Changes to a nanobody against a HicA family toxin

The target was a type II toxin-antitoxin system HicA family toxin from the DPANN group.

Target sequence: MSGKKTRDGLDLNRILCVAQEMGVEIRTGGKHPYNLNYKGMRPCPIATSTHAKKMVVPWMAEATGLERTNLYQAIRRGYLN

Starting nanobody, numbered sequentially rather than by an antibody scheme: QVQLQESGGGLVQAGGSLRLSCTASGRRLYIISMGWFRQAPGKEREFVATVTYNQRDTDYADSVKGRFTISRDNAKNTVYLQMNSLKPEDTAVYYCAASRGLGEGSASQYNYWGQGTQVTVSS

Backbone model:
Amino acid sequence: MSGKKTRDGLDLNRILCVAQEMGVEIRTGGKHPYNLNYKGMRPCPIATSTHAKKMVVPWMAEATGLERTNLYQAIRRGYLN
Amino acid sequence: QVQLQESGGGLVQAGGSLRLSCTASGRRLYIISMGWFRQAPGKEREFVATVTYNQRDTDYADSVKGRFTISRDNAKNTVYLQMNSLKPEDTAVYYCAASRGLGEGSASQYNYWGQGTQVTVSS
Repeated sequence: MSGKKTRDGLDLNRILCVAQEMGVEIRTGGKHPYNLNYKGMRPCPIATSTHAKKMVVPWMAEATGLERTNLYQAIRRGYLN
Repeated sequence: QVQLQESGGGLVQAGGSLRLSCTASGRRLYIISMGWFRQAPGKEREFVATVTYNQRDTDYADSVKGRFTISRDNAKNTVYLQMNSLKPEDTAVYYCAASRGLGEGSASQYNYWGQGTQVTVSS
């Protein structure tokens, strides 16, 4: 887990830190190491096979309403605030 | 630090309307959820309504559904509570609350609180 990156090169741990900060549920187990969950949205997988910019950022934007550019920078640095 | 300032409380006759406002100021932070809680004399603070930054995900206490509408203006960091068809049992101090994360009906999910504004509904 430590040091693993998404398909487009984003650190998995940093993505999870941002997800935890924004308050979405992080589920473990199943087919992927992690899945983000929020209300009725489809789960968002967090794995080395994930394209973070194409999959995680739009998911986070739908959940929160924050701009995609800001979310992409947040997962790159590992924190939102 | 983030400060919340409520306004718009007051005295109103039963059946009337009031609109509360709450503006967040201070340190630049993403405030993902904003909401309202209320506390009547002798009672515990209760959830009223919440809205996320996306301005579409709202939730309401059953006692206010259909009468109260929450909204927010992200450019002004302001949340509003439109209260229609007010009843004497709506009398309370109304508190604005804000969360850096996605918040729901639990007060423990909210990081910042206003000082409260009194709403009094006379019969």

All structures and binding effects described here were predicted by computation, and none was measured experimentally.

Mutant 1. The predicted affinity of Asn54→Gln came out far behind that of the starting nanobody, which remained the working design. In the binder's CDR2, Asn54 had hydrogen-bonded to the backbone of target Glu62 and Ala63, while its own backbone bonded to that of target Thr64. The mutant could not be placed reliably on the target. Glutamine carries the same amide one carbon farther out, so it may have overshot those backbone partners.

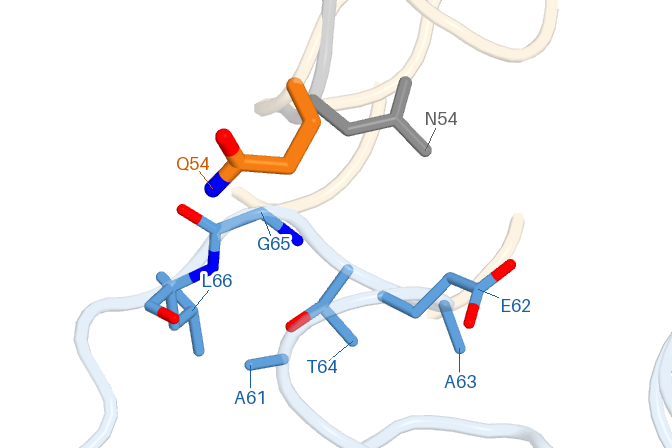
Asn54→Gln laid onto the earlier design's pose near target Glu62, Ala63 and Thr64, with the old side chain gray, the new one orange and target residues blue. The close-ups each come from a single predicted structure, whose polar contacts are dashed; some don't hold up in repeat predictions, and the text doesn't count them.

Mutant 2. Judged against the working design, Asn54→His had a looser predicted hold on the target. No dependable pose emerged to show what became of the hydrogen bonds. Histidine can both donate and accept such bonds, but its ring presumably fitted against the target backbone less well than asparagine's compact amide.

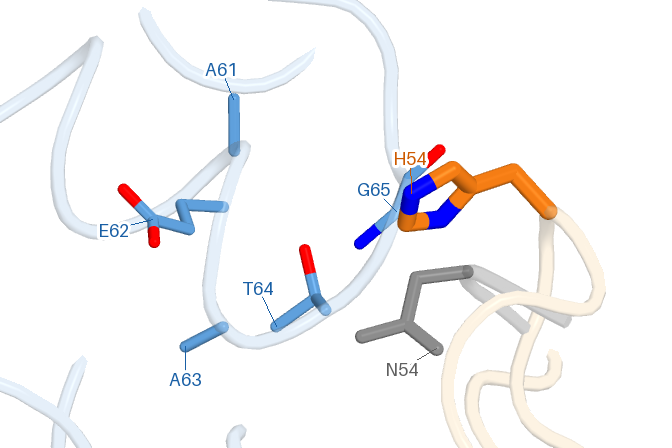
Asn54→His beside the target stretch from Ala61 to Gly65.

Mutant 3. Leu102→Arg probably bound worse, according to the model. In CDR3, Leu102 had rested against target Tyr38, Ala63 and Thr64 and shared a backbone-to-backbone hydrogen bond with target Met22. The mutant's placement was uncertain. A long, charged side chain was plausibly a poor substitute for leucine against an aromatic ring and small methyl-bearing residues.

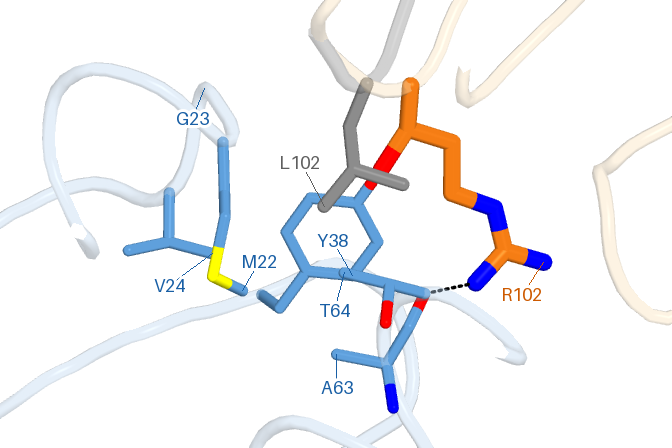
Leu102→Arg with target Met22, Tyr38, Ala63 and Thr64.

Mutant 4. With Leu102→Pro, the binder was predicted to bind far less avidly, and no trustworthy complex was obtained. Proline lacks a backbone NH and restricts the shape of a loop. It could therefore have disrupted the main-chain bond to target Met22 as well as giving up leucine's reach toward target Tyr38, which would fit a larger loss than arginine caused.

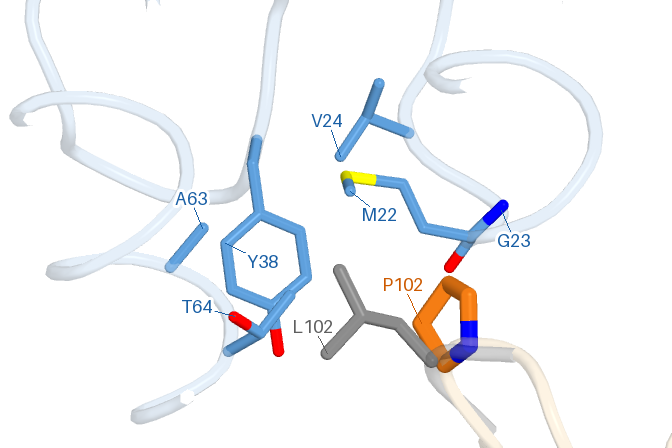
Leu102→Pro laid onto the earlier design's pose near target Met22, Tyr38, Ala63 and Thr64.

Mutant 5. Set against the working design, Tyr30→Trp came out behind in computed affinity. Tyr30, in CDR1, had touched target Leu66, Asn70, Leu80 and Asn81, hydrogen-bonding to Asn70 and, through its own backbone, to Asn81. The larger indole may have been too bulky for this site, although the mutant's pose was too uncertain to show a clash.

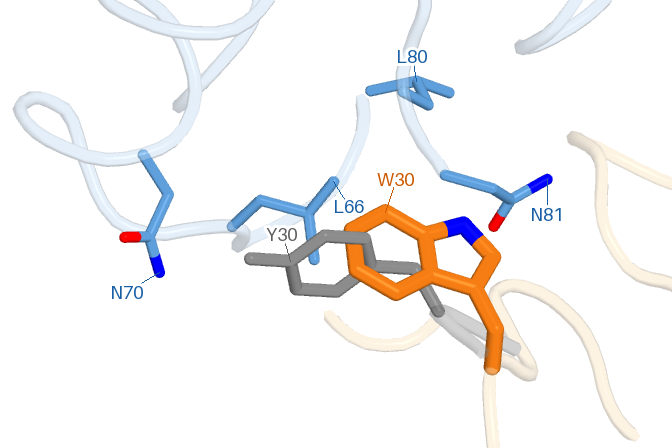
Tyr30→Trp among target Leu66, Asn70, Leu80 and Asn81.

Mutant 6. The modelled hold of Tyr53→His was looser than that of the working design. In CDR2, Tyr53 had lain against target Gly65 and Leu66. Histidine kept the Leu66 contact and replaced the packing on Gly65 with a hydrogen bond to its backbone. The new bond apparently did not compensate for losing the broader ring, which suits the exposed backbone at a glycine.

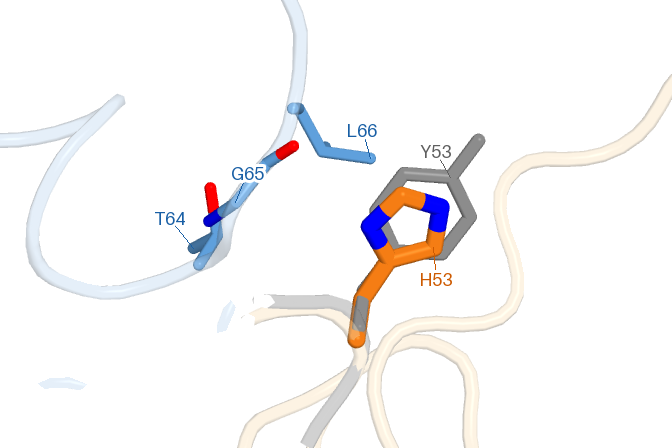
Tyr53→His beside target Thr64, Gly65 and Leu66.

Mutant 7. Tyr30→Gln probably bound worse, going by the prediction, and its position on the target was unresolved. Glutamine could in principle have hydrogen-bonded to target Asn70, as tyrosine had. Its flexible, polar side chain, however, was likely a poorer partner for target Leu66 and Leu80.

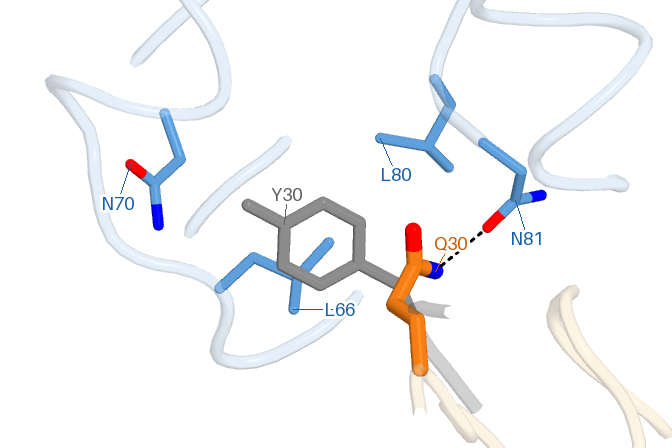
Tyr30→Gln with target Leu66, Asn70, Leu80 and Asn81.

Mutant 8. With Ile32→Leu, the binder was expected to bind far more avidly, and this mutant became the working design. Both side chains at this CDR1 position sat against target Met22, Thr64 and Leu66. Nearby, binder Tyr30 stopped packing against target Asn70 but kept its hydrogen bond there. These contacts alone did not explain the gain. Leucine branches one carbon farther from the backbone than isoleucine, and that shape may have fitted the largely nonpolar patch more closely.

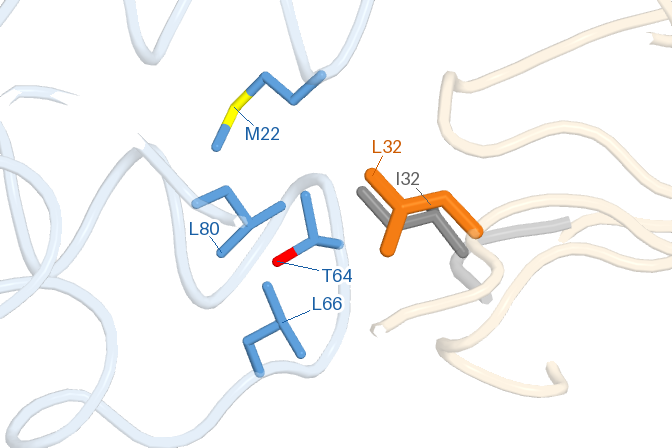
Ile32→Leu with target Met22, Thr64, Leu66 and Leu80.

Mutant 9. The predicted affinity of Tyr30→Ile came out about even with the new working design, so tyrosine stayed. Isoleucine retained the contact with target Leu66 and the backbone hydrogen bond to target Asn81. It gave up the bond to Asn70 and the packing against Leu80 and Asn81. This suggested that neither an aromatic ring nor the Asn70 bond was indispensable.

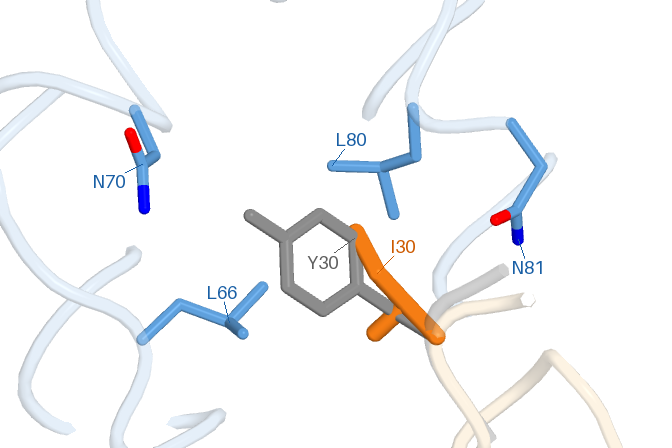
Tyr30→Ile beside target Leu66, Asn70, Leu80 and Asn81.

Mutant 10. Judged against the working design, Gly101→Ala had a firmer computed hold, and the change was carried forward alongside Leu32. Before and after, this CDR3 residue only grazed target Glu21, Met22 and Gly23, so direct contacts offered no explanation. Alanine allows fewer backbone conformations than glycine and may have steadied the loop next to binder Leu102.

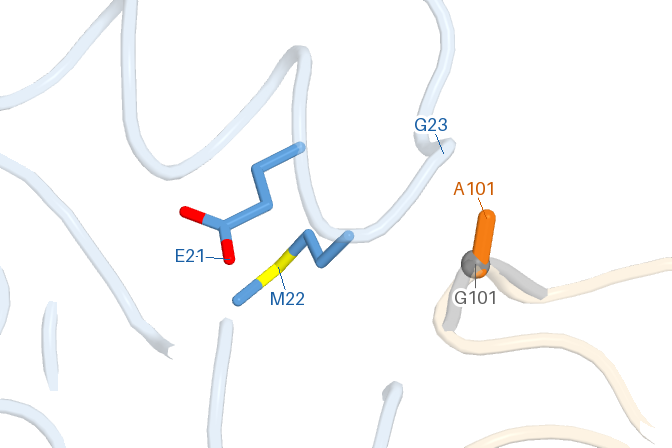
Gly101→Ala near target Glu21, Met22 and Gly23.

Mutant 11. Tyr30→Ile, now modelled with Ala101 present, probably bound about as well as the working design and was not kept. This time isoleucine reached target Leu66, Leu80 and Asn81 and preserved the backbone bond to Asn81, losing only the hydrogen bond to Asn70. A branched nonpolar side chain again seemed an adequate substitute.

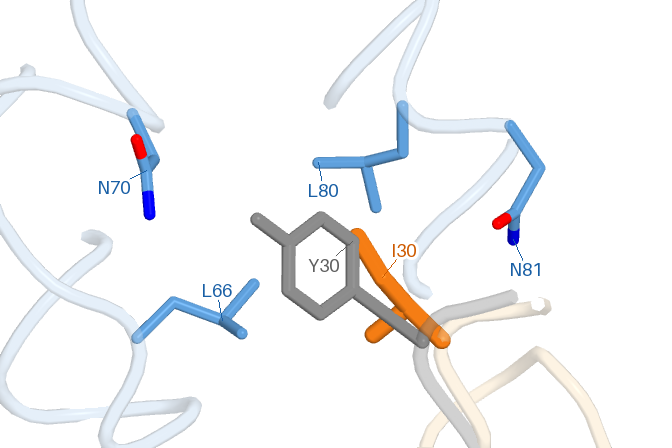
Tyr30→Ile among target Leu66, Asn70, Leu80 and Asn81.

Mutant 12. With Leu29→Val, the binder was predicted to bind much as before, and leucine was retained. Either residue at this CDR1 position leaned on Asn81, the last residue of the target chain. Leucine's extra carbon evidently added little to that contact.

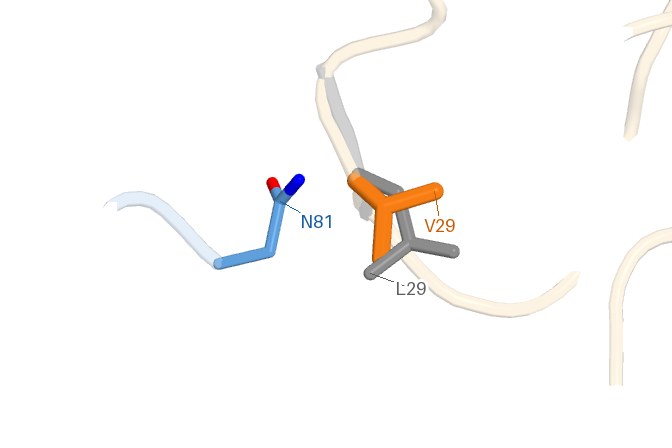
Leu29→Val next to target Asn81.

Mutant 13. Set against the working design, Tyr53→Met came out far behind in predicted affinity. By this stage Tyr53 covered target Thr64 as well as Gly65 and Leu66, whereas the methionine mutant found no convincing pose. Hydrophobicity alone seemed insufficient here, perhaps because a flexible chain could not reproduce the flat, rigid face of a ring.

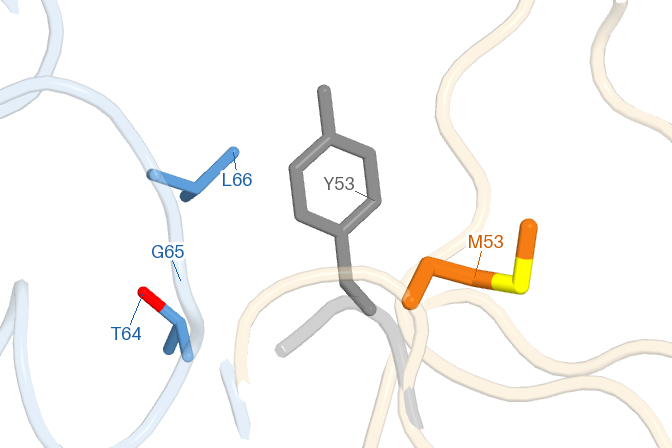
Tyr53→Met laid onto the earlier design's pose beside target Thr64, Gly65 and Leu66.

Mutant 14. The modelled hold of Ser106→Arg was neither noticeably firmer nor looser, and the working design stood. Neither serine nor arginine at this CDR3 position made a persistent contact with the target. The added length and positive charge presumably had no partner to act on.

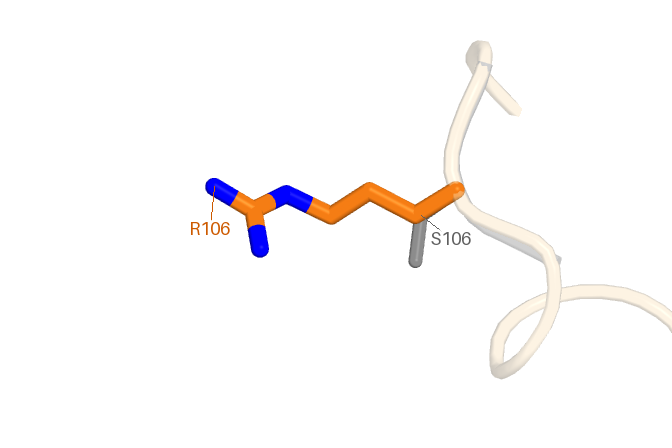
Ser106→Arg, with no target residue close enough to be drawn.

Mutant 15. Tyr53→Val probably bound far worse, according to the calculation. Valine still touched target Thr64 but no longer reached Gly65 or Leu66. The short side chain seemed unable to span this stretch of the target. Histidine's milder loss, compared with those of valine and methionine, also pointed to a preference for a ring.

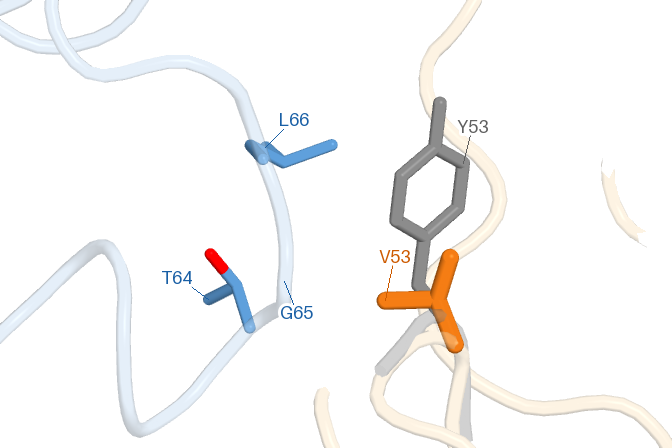
Tyr53→Val with target Thr64, Gly65 and Leu66.

Mutant 16. With Tyr30→Phe, the binder was expected to bind far less avidly. Phenylalanine stayed against target Leu66, Leu80 and Asn81, but both the hydrogen bond to Asn70 and the backbone bond to Asn81 disappeared. Binder Leu29 also lost its packing on target Asn81, as did binder Asp57 on target Lys39. The missing hydroxyl could not be the whole explanation, since isoleucine lacked it too and was tolerated. Possibly the untethered ring shifted the loop and broke the backbone bond that isoleucine had preserved.

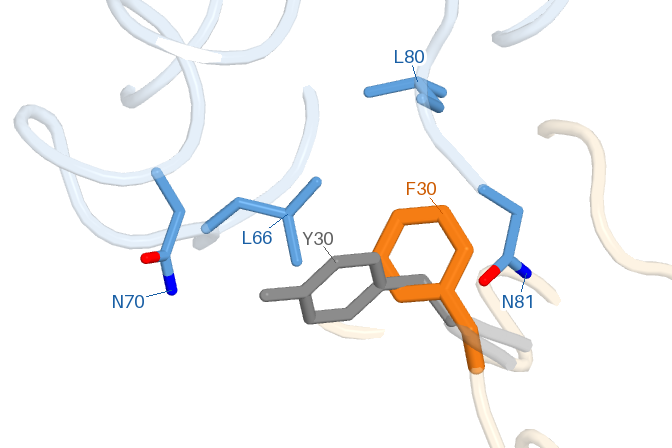
Tyr30→Phe among target Leu66, Asn70, Leu80 and Asn81.

Mutant 17. The computed affinity of Asp57→Pro came out behind that of the working design. In CDR2, Asp57 had hydrogen-bonded to target Tyr38 and rested against target Lys39, while proline merely brushed Tyr38. The hydrogen bond from binder Arg56 to the backbone of target Glu62 was also lost. Binder Asn54 gained a bond to that backbone and packing against target Thr64, and binder Leu102 regained contact with target Ala63, but these additions apparently did not offset the losses.

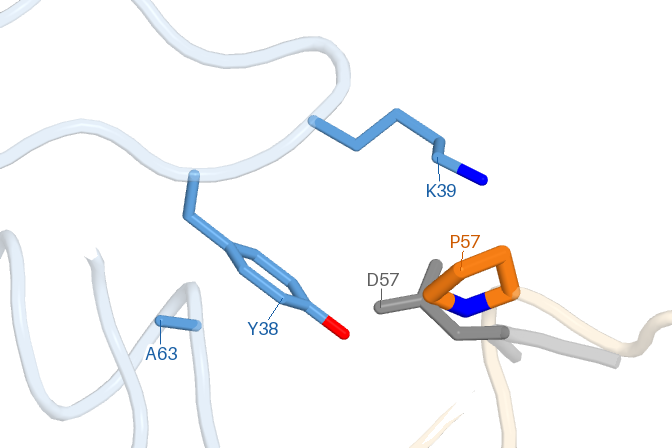
Asp57→Pro near target Tyr38, Lys39 and Ala63.

Mutant 18. Judged against the working design, Asp57→Val had a looser predicted hold. Valine made only glancing contact with target Tyr38 and Lys39. Binder Asn54 again picked up the bond to the target Glu62 backbone and packing against Thr64, while binder Tyr53 lost its Thr64 contact. Both replacements for Asp57 removed the hydrogen bond to Tyr38 and a negative charge near Lys39, a likely common cause of the setbacks.

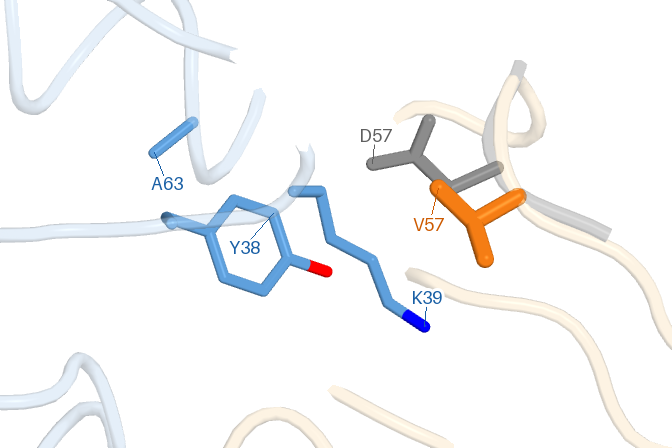
Asp57→Val near target Tyr38, Lys39 and Ala63.

The best design overall was Ile32→Leu/Gly101→Ala. It was predicted to bind far better than the starting nanobody, and its interface was modelled with confidence.

Final sequence: QVQLQESGGGLVQAGGSLRLSCTASGRRLYILSMGWFRQAPGKEREFVATVTYNQRDTDYADSVKGRFTISRDNAKNTVYLQMNSLKPEDTAVYYCAASRALGEGSASQYNYWGQGTQVTVSS

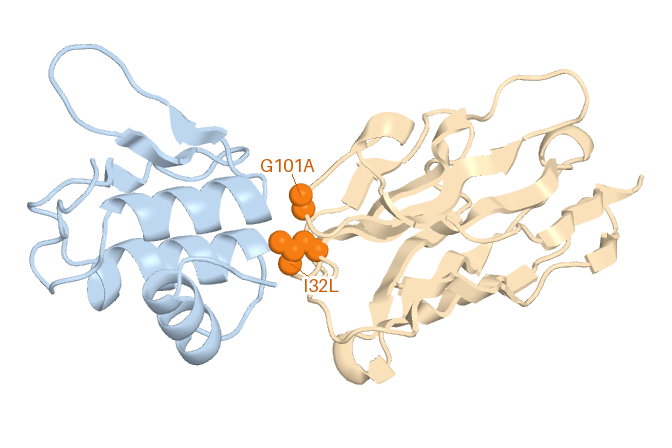
The whole final complex, with the target pale blue, the binder pale orange and the side chains that differ from the start as orange spheres.

For this target, the predictions favored closely fitted nonpolar side chains supported by backbone hydrogen bonds. In CDR1, the largest gain came from leucine at binder position 32, facing target Met22, Thr64 and Leu66. Position 30 accepted tyrosine or isoleucine, both of which kept the backbone bond to target Asn81. In CDR2, the preferences were a tyrosine ring at 53 across target Thr64 to Leu66, a short amide at 54 against the target backbone, and aspartate at 57 beside target Tyr38 and Lys39. Binder Arg56 formed a salt bridge with target Glu62 but was never varied. In CDR3, alanine was favored at 101 and leucine at 102, the latter engaging target Met22 and Tyr38.

The changes tried at binder positions 29 and 106 made little predicted difference. The models argued against tryptophan, glutamine and especially phenylalanine at 30, a smaller ring or no ring at 53, larger side chains at 54, nonpolar residues at 57, and arginine or proline at 102.